# Editing a nanobody against a single-stranded DNA-binding protein

One glutamate stands out on this target, a single-stranded DNA-binding protein from an unclassified Bacteroidota bacterium. It sits in a strand between a valine and a leucine, and two loops of the starting nanobody converge on it. All structures and binding effects described here are computed, and none has been tested in the laboratory.

Target sequence: MEQTVNKTVNKVELTGYMGADPSVFQISKNSKKAIVRMATNENFRNKVGDWEQRTSWHNVVLWGKLAEMADAELRKGMRISVAGRLSYRKYTGKDGQERFVTEVIASEVELLKAETKVSA

Starting nanobody: QVQLVESGGGSAQPGGSLRLSCAVSGSRFLIYNMGWFRQAPGKQRELVARIRSISGDTNYADSVKGRFTISRDNGWNTVYLQSNSLKPEDSAVYYCNVARMSLSRGGYEDYWGQGTQVTVSS

Modelled complex:
Amino acid sequence: MEQTVNKTVNKVELTGYMGADPSVFQISKNSKKAIVRMATNENFRNKVGDWEQRTSWHNVVLWGKLAEMADAELRKGMRISVAGRLSYRKYTGKDGQERFVTEVIASEVELLKAETKVSA
Amino acid sequence: QVQLVESGGGSAQPGGSLRLSCAVSGSRFLIYNMGWFRQAPGKQRELVARIRSISGDTNYADSVKGRFTISRDNGWNTVYLQSNSLKPEDSAVYYCNVARMSLSRGGYEDYWGQGTQVTVSS
């Protein structure tokens, strides 16, 4: 039984393709981080009625064991599924300006079969 | 959920050939490794041949090198074992094996077929 509080939800699910090999960083002696850049595609009808495809790029952050496994097993072009949460981070660039980045902090990542097109 | 269906077993004479097939279905995950093992009565199950799905790198038991060839289809849904120059000592139940990597679980998950009998007359 939990206390009565207003619960919020921060959940993201992504399925798509990796655009590059993971960027891997040893943050401290016990903390490994991996950044996976993945694409998701969507089709929509534009103003004149033609179909267009939009590609969105996501920064997916993996920590610890997930980062170790990503370093060892994930490579550019692989299809993955990701479950996680949105995280908004700011940092000061080398020029002194504030910069903002949106990340998905992964809690689950799995390797998928590449898509198979099905003809009608 | 993952199903492996083996076929192509049967009887052969010494020097003959058989082609084993294993169809893999029901997995949305990438199959990382595919292979064949065999077990003769009274013996431990042993690796015969393995192929890594992405790289295509193969590994063979010494007893079958030069005689057996492992391959897979382009979609990595079927693994084959072309078994040439068969000998009586190749008689065994042959099992298809596939594995996937689970990043979230930090390991490999193996799946096995039911086995298909290969019998080479003496």
């Amino acid at each position: 039984m939990e206390q009565t509080v207003n619960k919020t939800v921060n959940k993201v699910e992504l399925t798509g393709y990796m655009g590059a090999d993971p960027s891997v960083f040893q943050i401290s002696k016990n903390s490994k981080k991996a950044i996976v850049r993945m694409a998701t595609n969507e089709n929509f009808r534009n103003k004149v009625g033609d179909w267009e495809q939009r590609t969105s790029w996501h920064n997916v952050v993996l920590w610890g064991k997930l980062a170790e496994m990503a370093d060892a097993e994930l490579r550019k072009g692989m299809r993955i599924s990701v479950a996680g949460r949105l995280s908004y981070r700011k940092y000061t660039g080398k020029d002194g300006q504030e910069r903002f980045v949106t990340e998905v902090i992964a809690s689950e990542v799995e390797l998928l079969k590449a898509e198979t097109k099905v003809s009608a | 959920q993952v199903q492996l269906v083996e076929s192509g077993g049967g009887s052969a004479q010494p020097g003959g050939s058989l082609r084993l097939s294993c169809a893999v279905s029901g997995s949305r995950f990438l199959i990382y490794n595919m292979g064949w093992f065999r077990q003769a009565p009274g013996k431990q199950r042993e690796l015969v041949a393995r192929i890594r799905s992405i790289s295509g790198d193969t590994n063979y038991a010494d007893s079958v090198k030069g005689r057996f060839t492992i391959s897979r289809d382009n979609g990595w849904n079927t693994v084959y074992l072309q078994s040439n120059s068969l000998k009586p000592e190749d008689s065994a139940v042959y099992y298809c094996n596939v594995a996937r990597m689970s990043l979230s679980r930090g390991g490999y998950e193996d799946y096995w077929g039911q086995g298909t009998q290969v019998t080479v007359s003496s």

Residues are numbered sequentially along each chain, not by an antibody scheme, making that glutamate E110. The nanobody's CDR3 meets it with a salt bridge from R100 and hydrogen bonds from S102, S104 and the backbone of L103, while F29 of CDR1 rests against it. CDR1 also follows target L111 to K113, and both loops reach a target helix bearing M69 and E73. Each step edits the nanobody, starting from the best design so far.

## Step 1: Y32R/I54V

Y32R/I54V is predicted to diminish binding. In CDR1, Y32 lies against target E73 and hydrogen-bonds to it, while I54 in CDR2 only grazes target M78. Arginine might seem a natural partner for glutamate, but it replaces a rigid ring with a flexible chain. The variant cannot be placed reliably on the target, so the cause stays open. The starting design is kept.

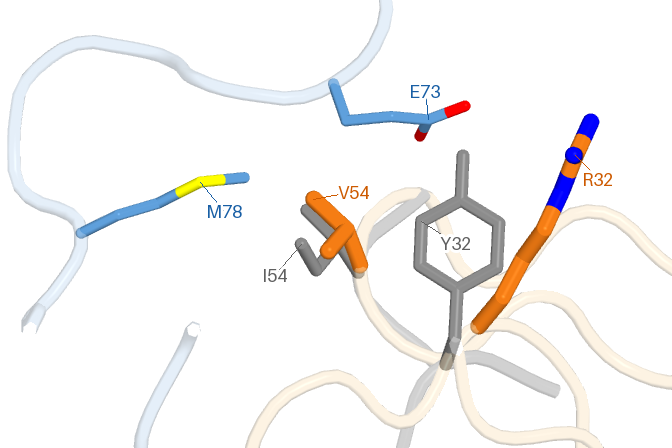
Y32R/I54V is laid onto the earlier pose, with old side chains in gray, new ones in orange, and target E73 and M78 in blue. Only one of the repeated predictions is pictured each time, with dashes for its possible hydrogen bonds; a bond that most other predictions lack is treated as absent in the text.

## Step 2: L103V

The predicted effect of L103V is negative. This CDR3 leucine nestles among target M69, L74, V109 and L111, a hydrophobic patch between helix and strand. Valine is also nonpolar but is one carbon shorter and may not reach as far into the patch, though there is no dependable model to confirm this. Leucine stays.

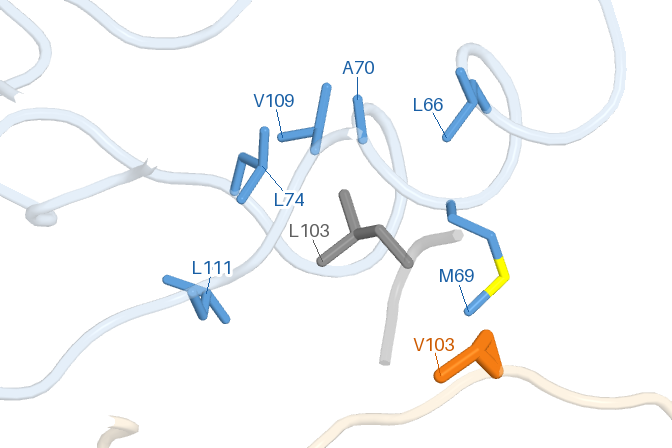
L103V is overlaid on the earlier pose among target M69, L74, V109 and L111.

## Step 3: L30A/Y32F

Together, L30A and Y32F are predicted to impair binding. In CDR1, L30 meets target L111 through both a backbone hydrogen bond and nonpolar packing. Alanine removes most of that side chain, and phenylalanine lacks the hydroxyl that Y32 can offer target E73. The variant's placement is uncertain and either loss could matter, so neither edit is kept.

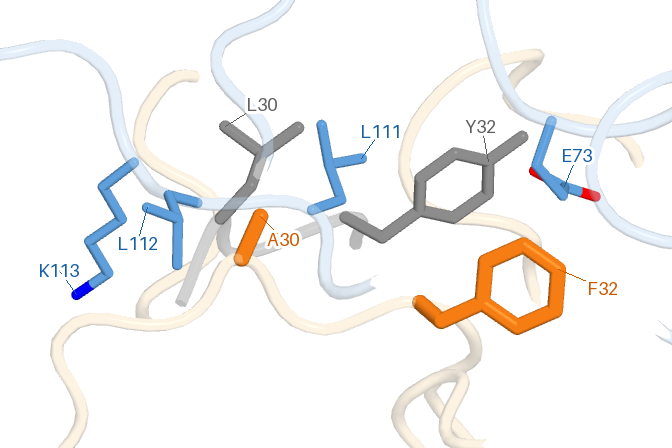
L30A/Y32F is shown with target E73, L111 and L112.

## Step 4: R28K/F29Y

With R28K/F29Y, the modelled interface improves. In CDR1, K28 keeps the arginine's backbone hydrogen bond to target K113 and adds packing against target L112. Y29 covers target E110 and L112, as phenylalanine did. The gain may come from the added packing or from a more polar ring beside the glutamate, but the two cannot be separated. Both edits carry forward.

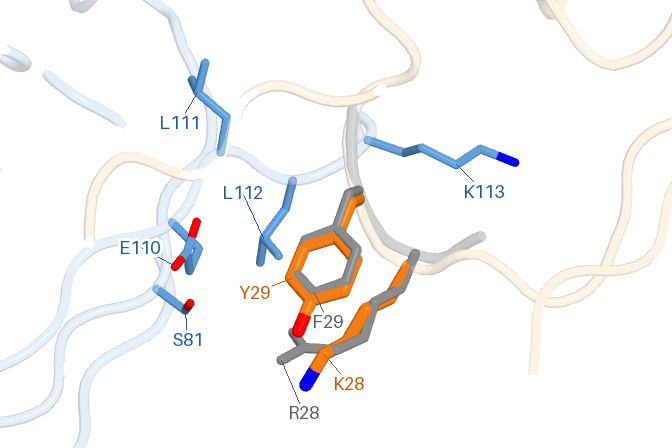
R28K/F29Y appears beside target E110, L112 and K113.

## Step 5: L103N/G106E

L103N/G106E is predicted to diminish binding sharply. In the best design so far, L103 occupies its hydrophobic patch and also touches target A70, while G106 in CDR3 just brushes target M69. No reliable complex emerges for the variant. Burying a polar amide among nonpolar groups is probably costly, and replacing glycine may also restrict the loop's shape. Both edits are dropped.

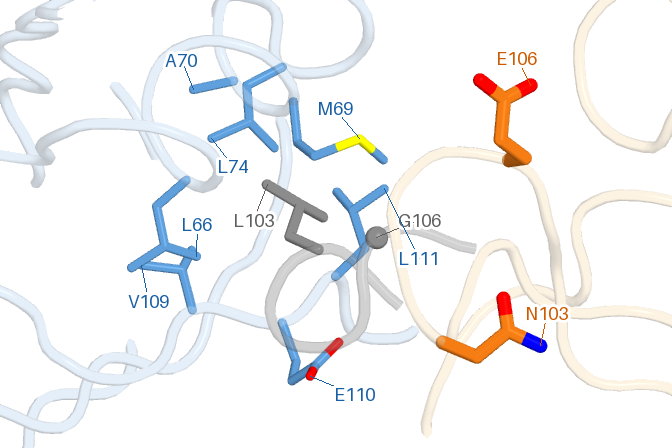
L103N/G106E is superimposed on the earlier pose near target M69, A70, L74 and V109.

## Step 6: Y32N/R100N

For Y32N/R100N, the predicted effect is strongly negative. Y32 makes only slight contact with target E73 at this stage, whereas R100 forms a salt bridge with target E110. A short, neutral asparagine can reproduce neither the ring nor the charge pair. Either loss could explain why the variant finds no convincing fit, and it is set aside.

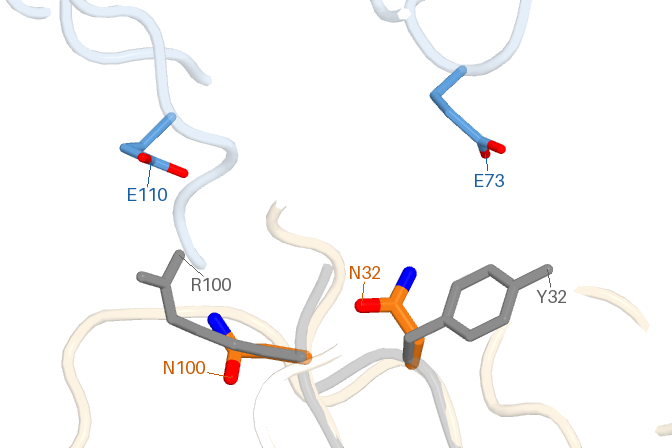
Y32N/R100N is laid onto the earlier pose beside target E73 and E110.

## Step 7: S27K/Y108W

S27K/Y108W is predicted to impair binding severely. Both positions are peripheral: S27 in CDR1 skims target K113, and Y108 in CDR3 skims target E73. Repulsion between lysines or crowding by tryptophan is conceivable, but such light contacts do not explain so large an effect, and the variant's position is unresolved. Neither edit is retained.

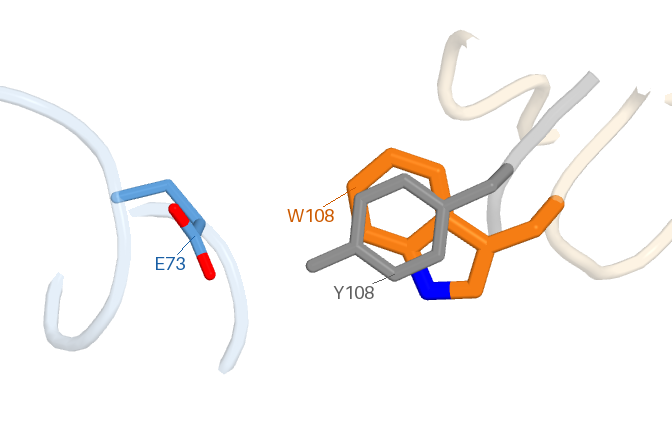
Y108W is overlaid on the earlier pose next to target E73.

## Step 8: S27D/Y32T

The modelled interface deteriorates markedly with S27D/Y32T. Beforehand, these CDR1 residues make only glancing contact with target K113 and E73, respectively. Aspartate could in principle pair with the lysine, but no trustworthy model shows it doing so. Threonine removes the aromatic ring at position 32, which may matter more than its light contact suggests. The best design so far stands.

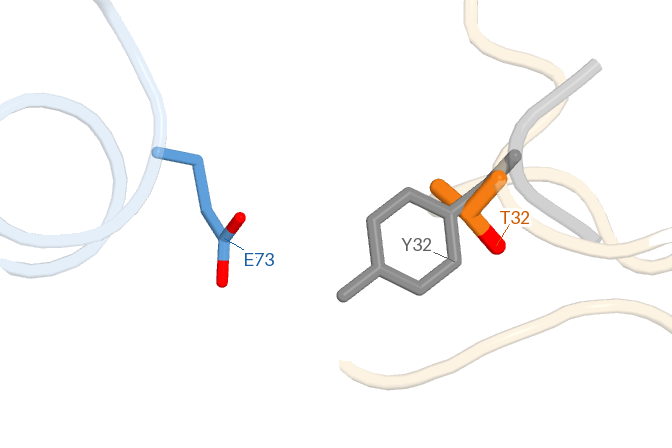
Y32T is placed on the earlier pose with target E73.

## Step 9: L30F/L103F

L30F/L103F has a strongly negative predicted effect. L30 in CDR1 lies against target L111 and L112, and L103 in CDR3 sits in the adjoining hydrophobic patch. Phenylalanine preserves their nonpolar character but is larger and flatter, so a poor steric fit at either position is plausible. The variant yields no dependable arrangement, and both leucines remain.

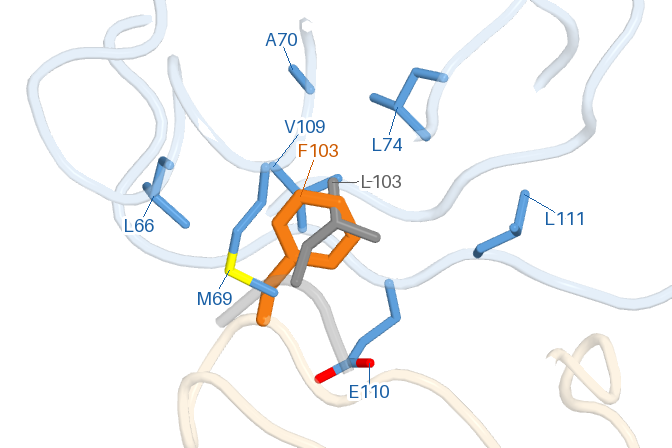
L103F is shown among target M69, A70, L74, V109 and L111.

## Step 10: L30Y/S104R

L30Y/S104R is predicted to diminish binding greatly. In CDR3, the small S104 hydrogen-bonds to target E110 and the backbone of target V109. Arginine complements the glutamate's charge but may be too long for this close network. Tyrosine again puts a ring where L30 meets target L111 and L112. The new contacts cannot be established, and the pair is discarded.

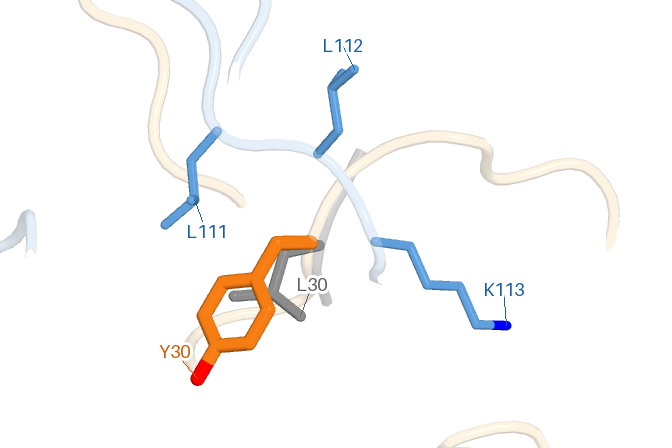
L30Y appears alongside target L111, L112 and K113.

## Step 11: I54F/L103I

I54F/L103I is predicted to boost binding. In CDR2, I54 has no consistent partner, whereas F54 reaches the target strand residue M78, and aromatic rings generally pack well against methionine. In CDR3, I103 keeps the leucine's contacts with target M69, L74, V109 and L111 and its backbone hydrogen bond to E110. It gives up target A70 and adds packing against E73 and E110.

Next door, the nanobody's S104 gains a backbone-to-backbone hydrogen bond with target V109, suggesting that CDR3 sits better along the strand. Either edit or both may be responsible, and both carry forward.

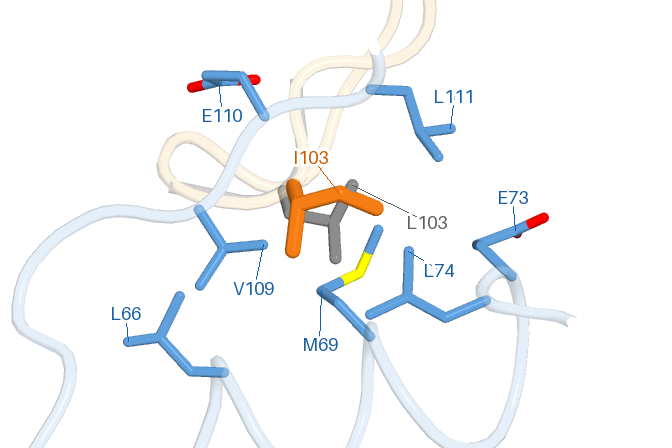
L103I is shown with target M69, E73, L74, V109, E110 and L111.

## Step 12: I103E/S104M

With I103E/S104M, the modelled interface deteriorates sharply. Glutamate brings a negative charge to the position that fills the hydrophobic patch, close to target E110. Methionine removes the hydroxyl from a residue that hydrogen-bonds to target V109 and E110. Both look chemically mismatched, although the variant cannot be positioned with any certainty. I103 and S104 stay.

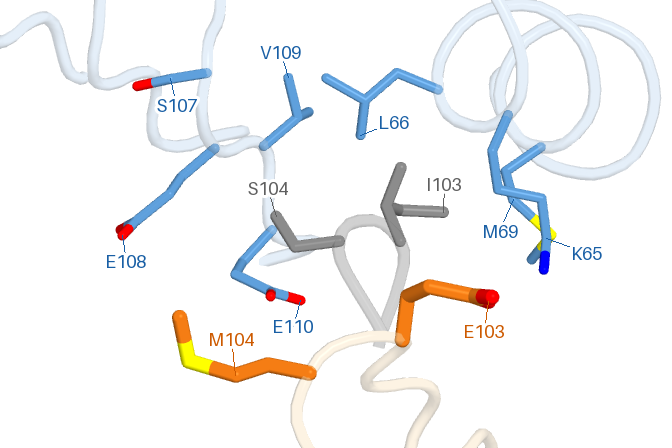
I103E/S104M is superimposed on the earlier pose near target M69, E108, V109 and E110.

## Step 13: Y32V/F54I

The predicted effect of Y32V/F54I is strongly negative. Y32 now hydrogen-bonds to target E73 and leans on target L111, while F54 rests on target M78. Valine's side chain cannot make that bond, and isoleucine at position 54 previously made little contact. No reliable structure results, and because position 32 changes too, the reversal does not isolate the value of F54. Both rings are retained.

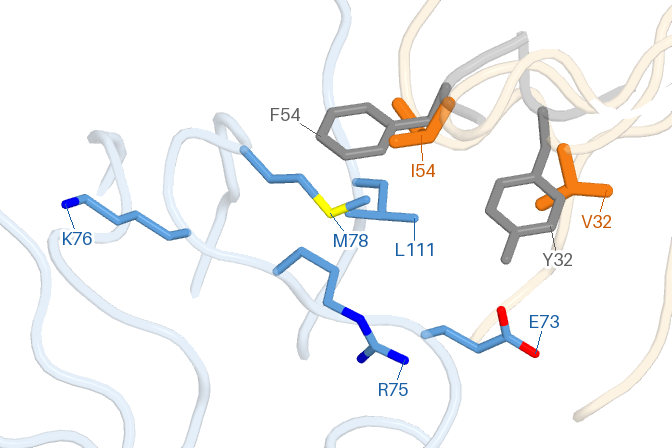
Y32V/F54I is laid onto the earlier pose with target E73, M78 and L111.

## Step 14: M101L

M101L is predicted to improve binding. Leucine at this CDR3 position lies against M69 and E73 of the target helix, just as methionine does, while the nanobody's I103 loses its packing against E73. These contacts do not account for the gain. One possibility is that the less flexible leucine gives up less freedom on settling against the helix. The edit joins the best design so far.

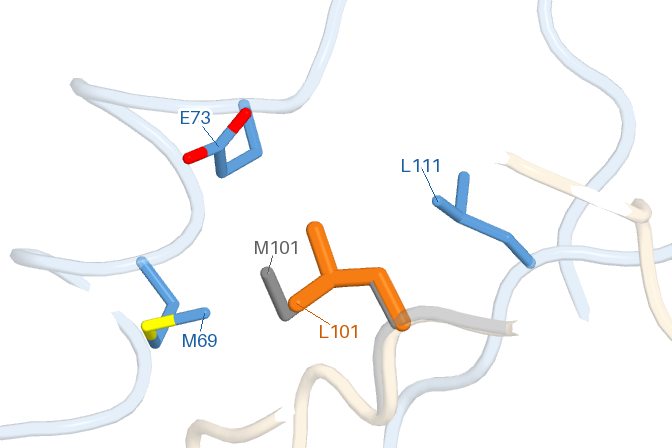
M101L appears with target M69, E73 and L111.

## Step 15: Y32K/G106V

Y32K/G106V is predicted to impair binding heavily. Lysine could offer target E73 a positive charge, but it sacrifices the ring that Y32 lays against target L111. G106 only skirts target K65 and M69, yet a branched valine could strain CDR3 there. Without a credible model of the complex, both explanations are tentative. Neither edit is adopted.

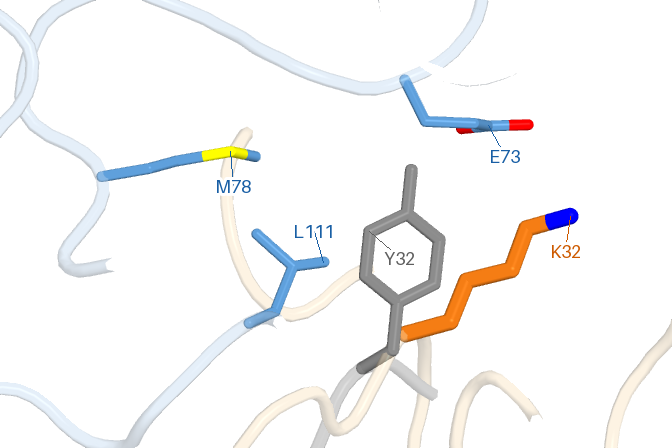
Y32K is overlaid on the earlier pose near target E73, M78 and L111.

## Step 16: Y29R/Y32F

The modelled interface deteriorates greatly with Y29R/Y32F. R29 trades the tyrosine's packing against target E110 and L112 for a salt bridge to E110. F32 touches target E73 but loses the hydrogen bond to it and the contact with target L111. Elsewhere in the nanobody, R52 gains a salt bridge and Y108 a hydrogen bond to target E73, and S104 meets target E108.

However, R100 loses its salt bridge to target E110, and I103 loses both its backbone hydrogen bond to that glutamate and its packing against target L111. The new contacts appear to come at the expense of CDR3's hold on the strand. The pair is not kept.

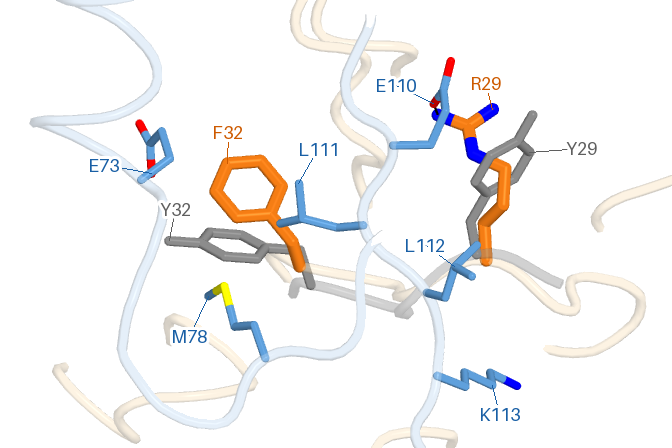
Y29R/Y32F is shown with target E73, E110, L111 and L112.

## The resulting design

The best design overall comes from step 14 and carries R28K/F29Y/I54F/M101L/L103I. It is predicted to bind far better than the starting nanobody, and its interface is modelled with confidence.

Final nanobody: QVQLVESGGGSAQPGGSLRLSCAVSGSKYLIYNMGWFRQAPGKQRELVARIRSFSGDTNYADSVKGRFTISRDNGWNTVYLQSNSLKPEDSAVYYCNVARLSISRGGYEDYWGQGTQVTVSS

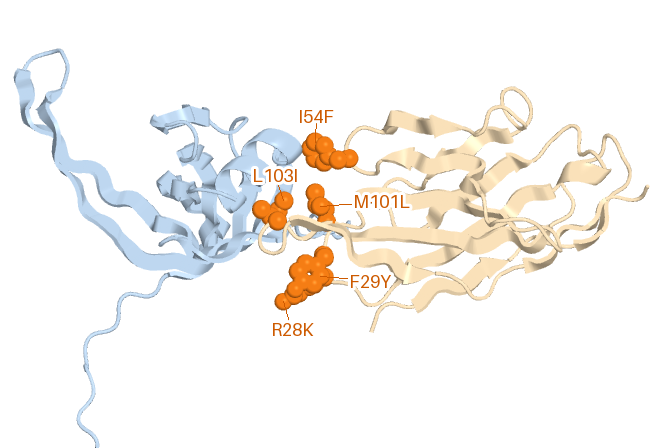
The whole final complex shows the target in pale blue and the nanobody in pale orange, with the R28K/F29Y/I54F/M101L/L103I side chains as orange spheres.

## What this target wants from a binder

The predictions favor a CDR3 that surrounds target E110 with polar partners: a positive R100, small hydroxyl-bearing S102 and S104, and the backbone of residue 103. That residue's side chain should be aliphatic and large enough to fill the patch of target M69, L74, V109 and L111, as isoleucine or leucine appears to be. Against the target helix, leucine is preferred to methionine at binder position 101.

In CDR1, the models favor K28 and L30 making backbone hydrogen bonds to target K113 and L111, with Y29 covering target E110 and L112. Y32 supplies both a hydrogen bond to target E73 and packing against L111. Every replacement tried there fares worse, though always alongside another edit. F54 in CDR2 adds an aromatic contact with target G77 and M78, and framework N77 hydrogen-bonds to target K113.

The predictions argue against valine at binder position 103. With less certainty, since the edits come in pairs, they also disfavor polar or aromatic residues there, alanine or rings at 30, long side chains at 104, and replacing G106. No variant that swaps an existing contact for a new positive charge near target E73 or E110 is predicted to improve binding.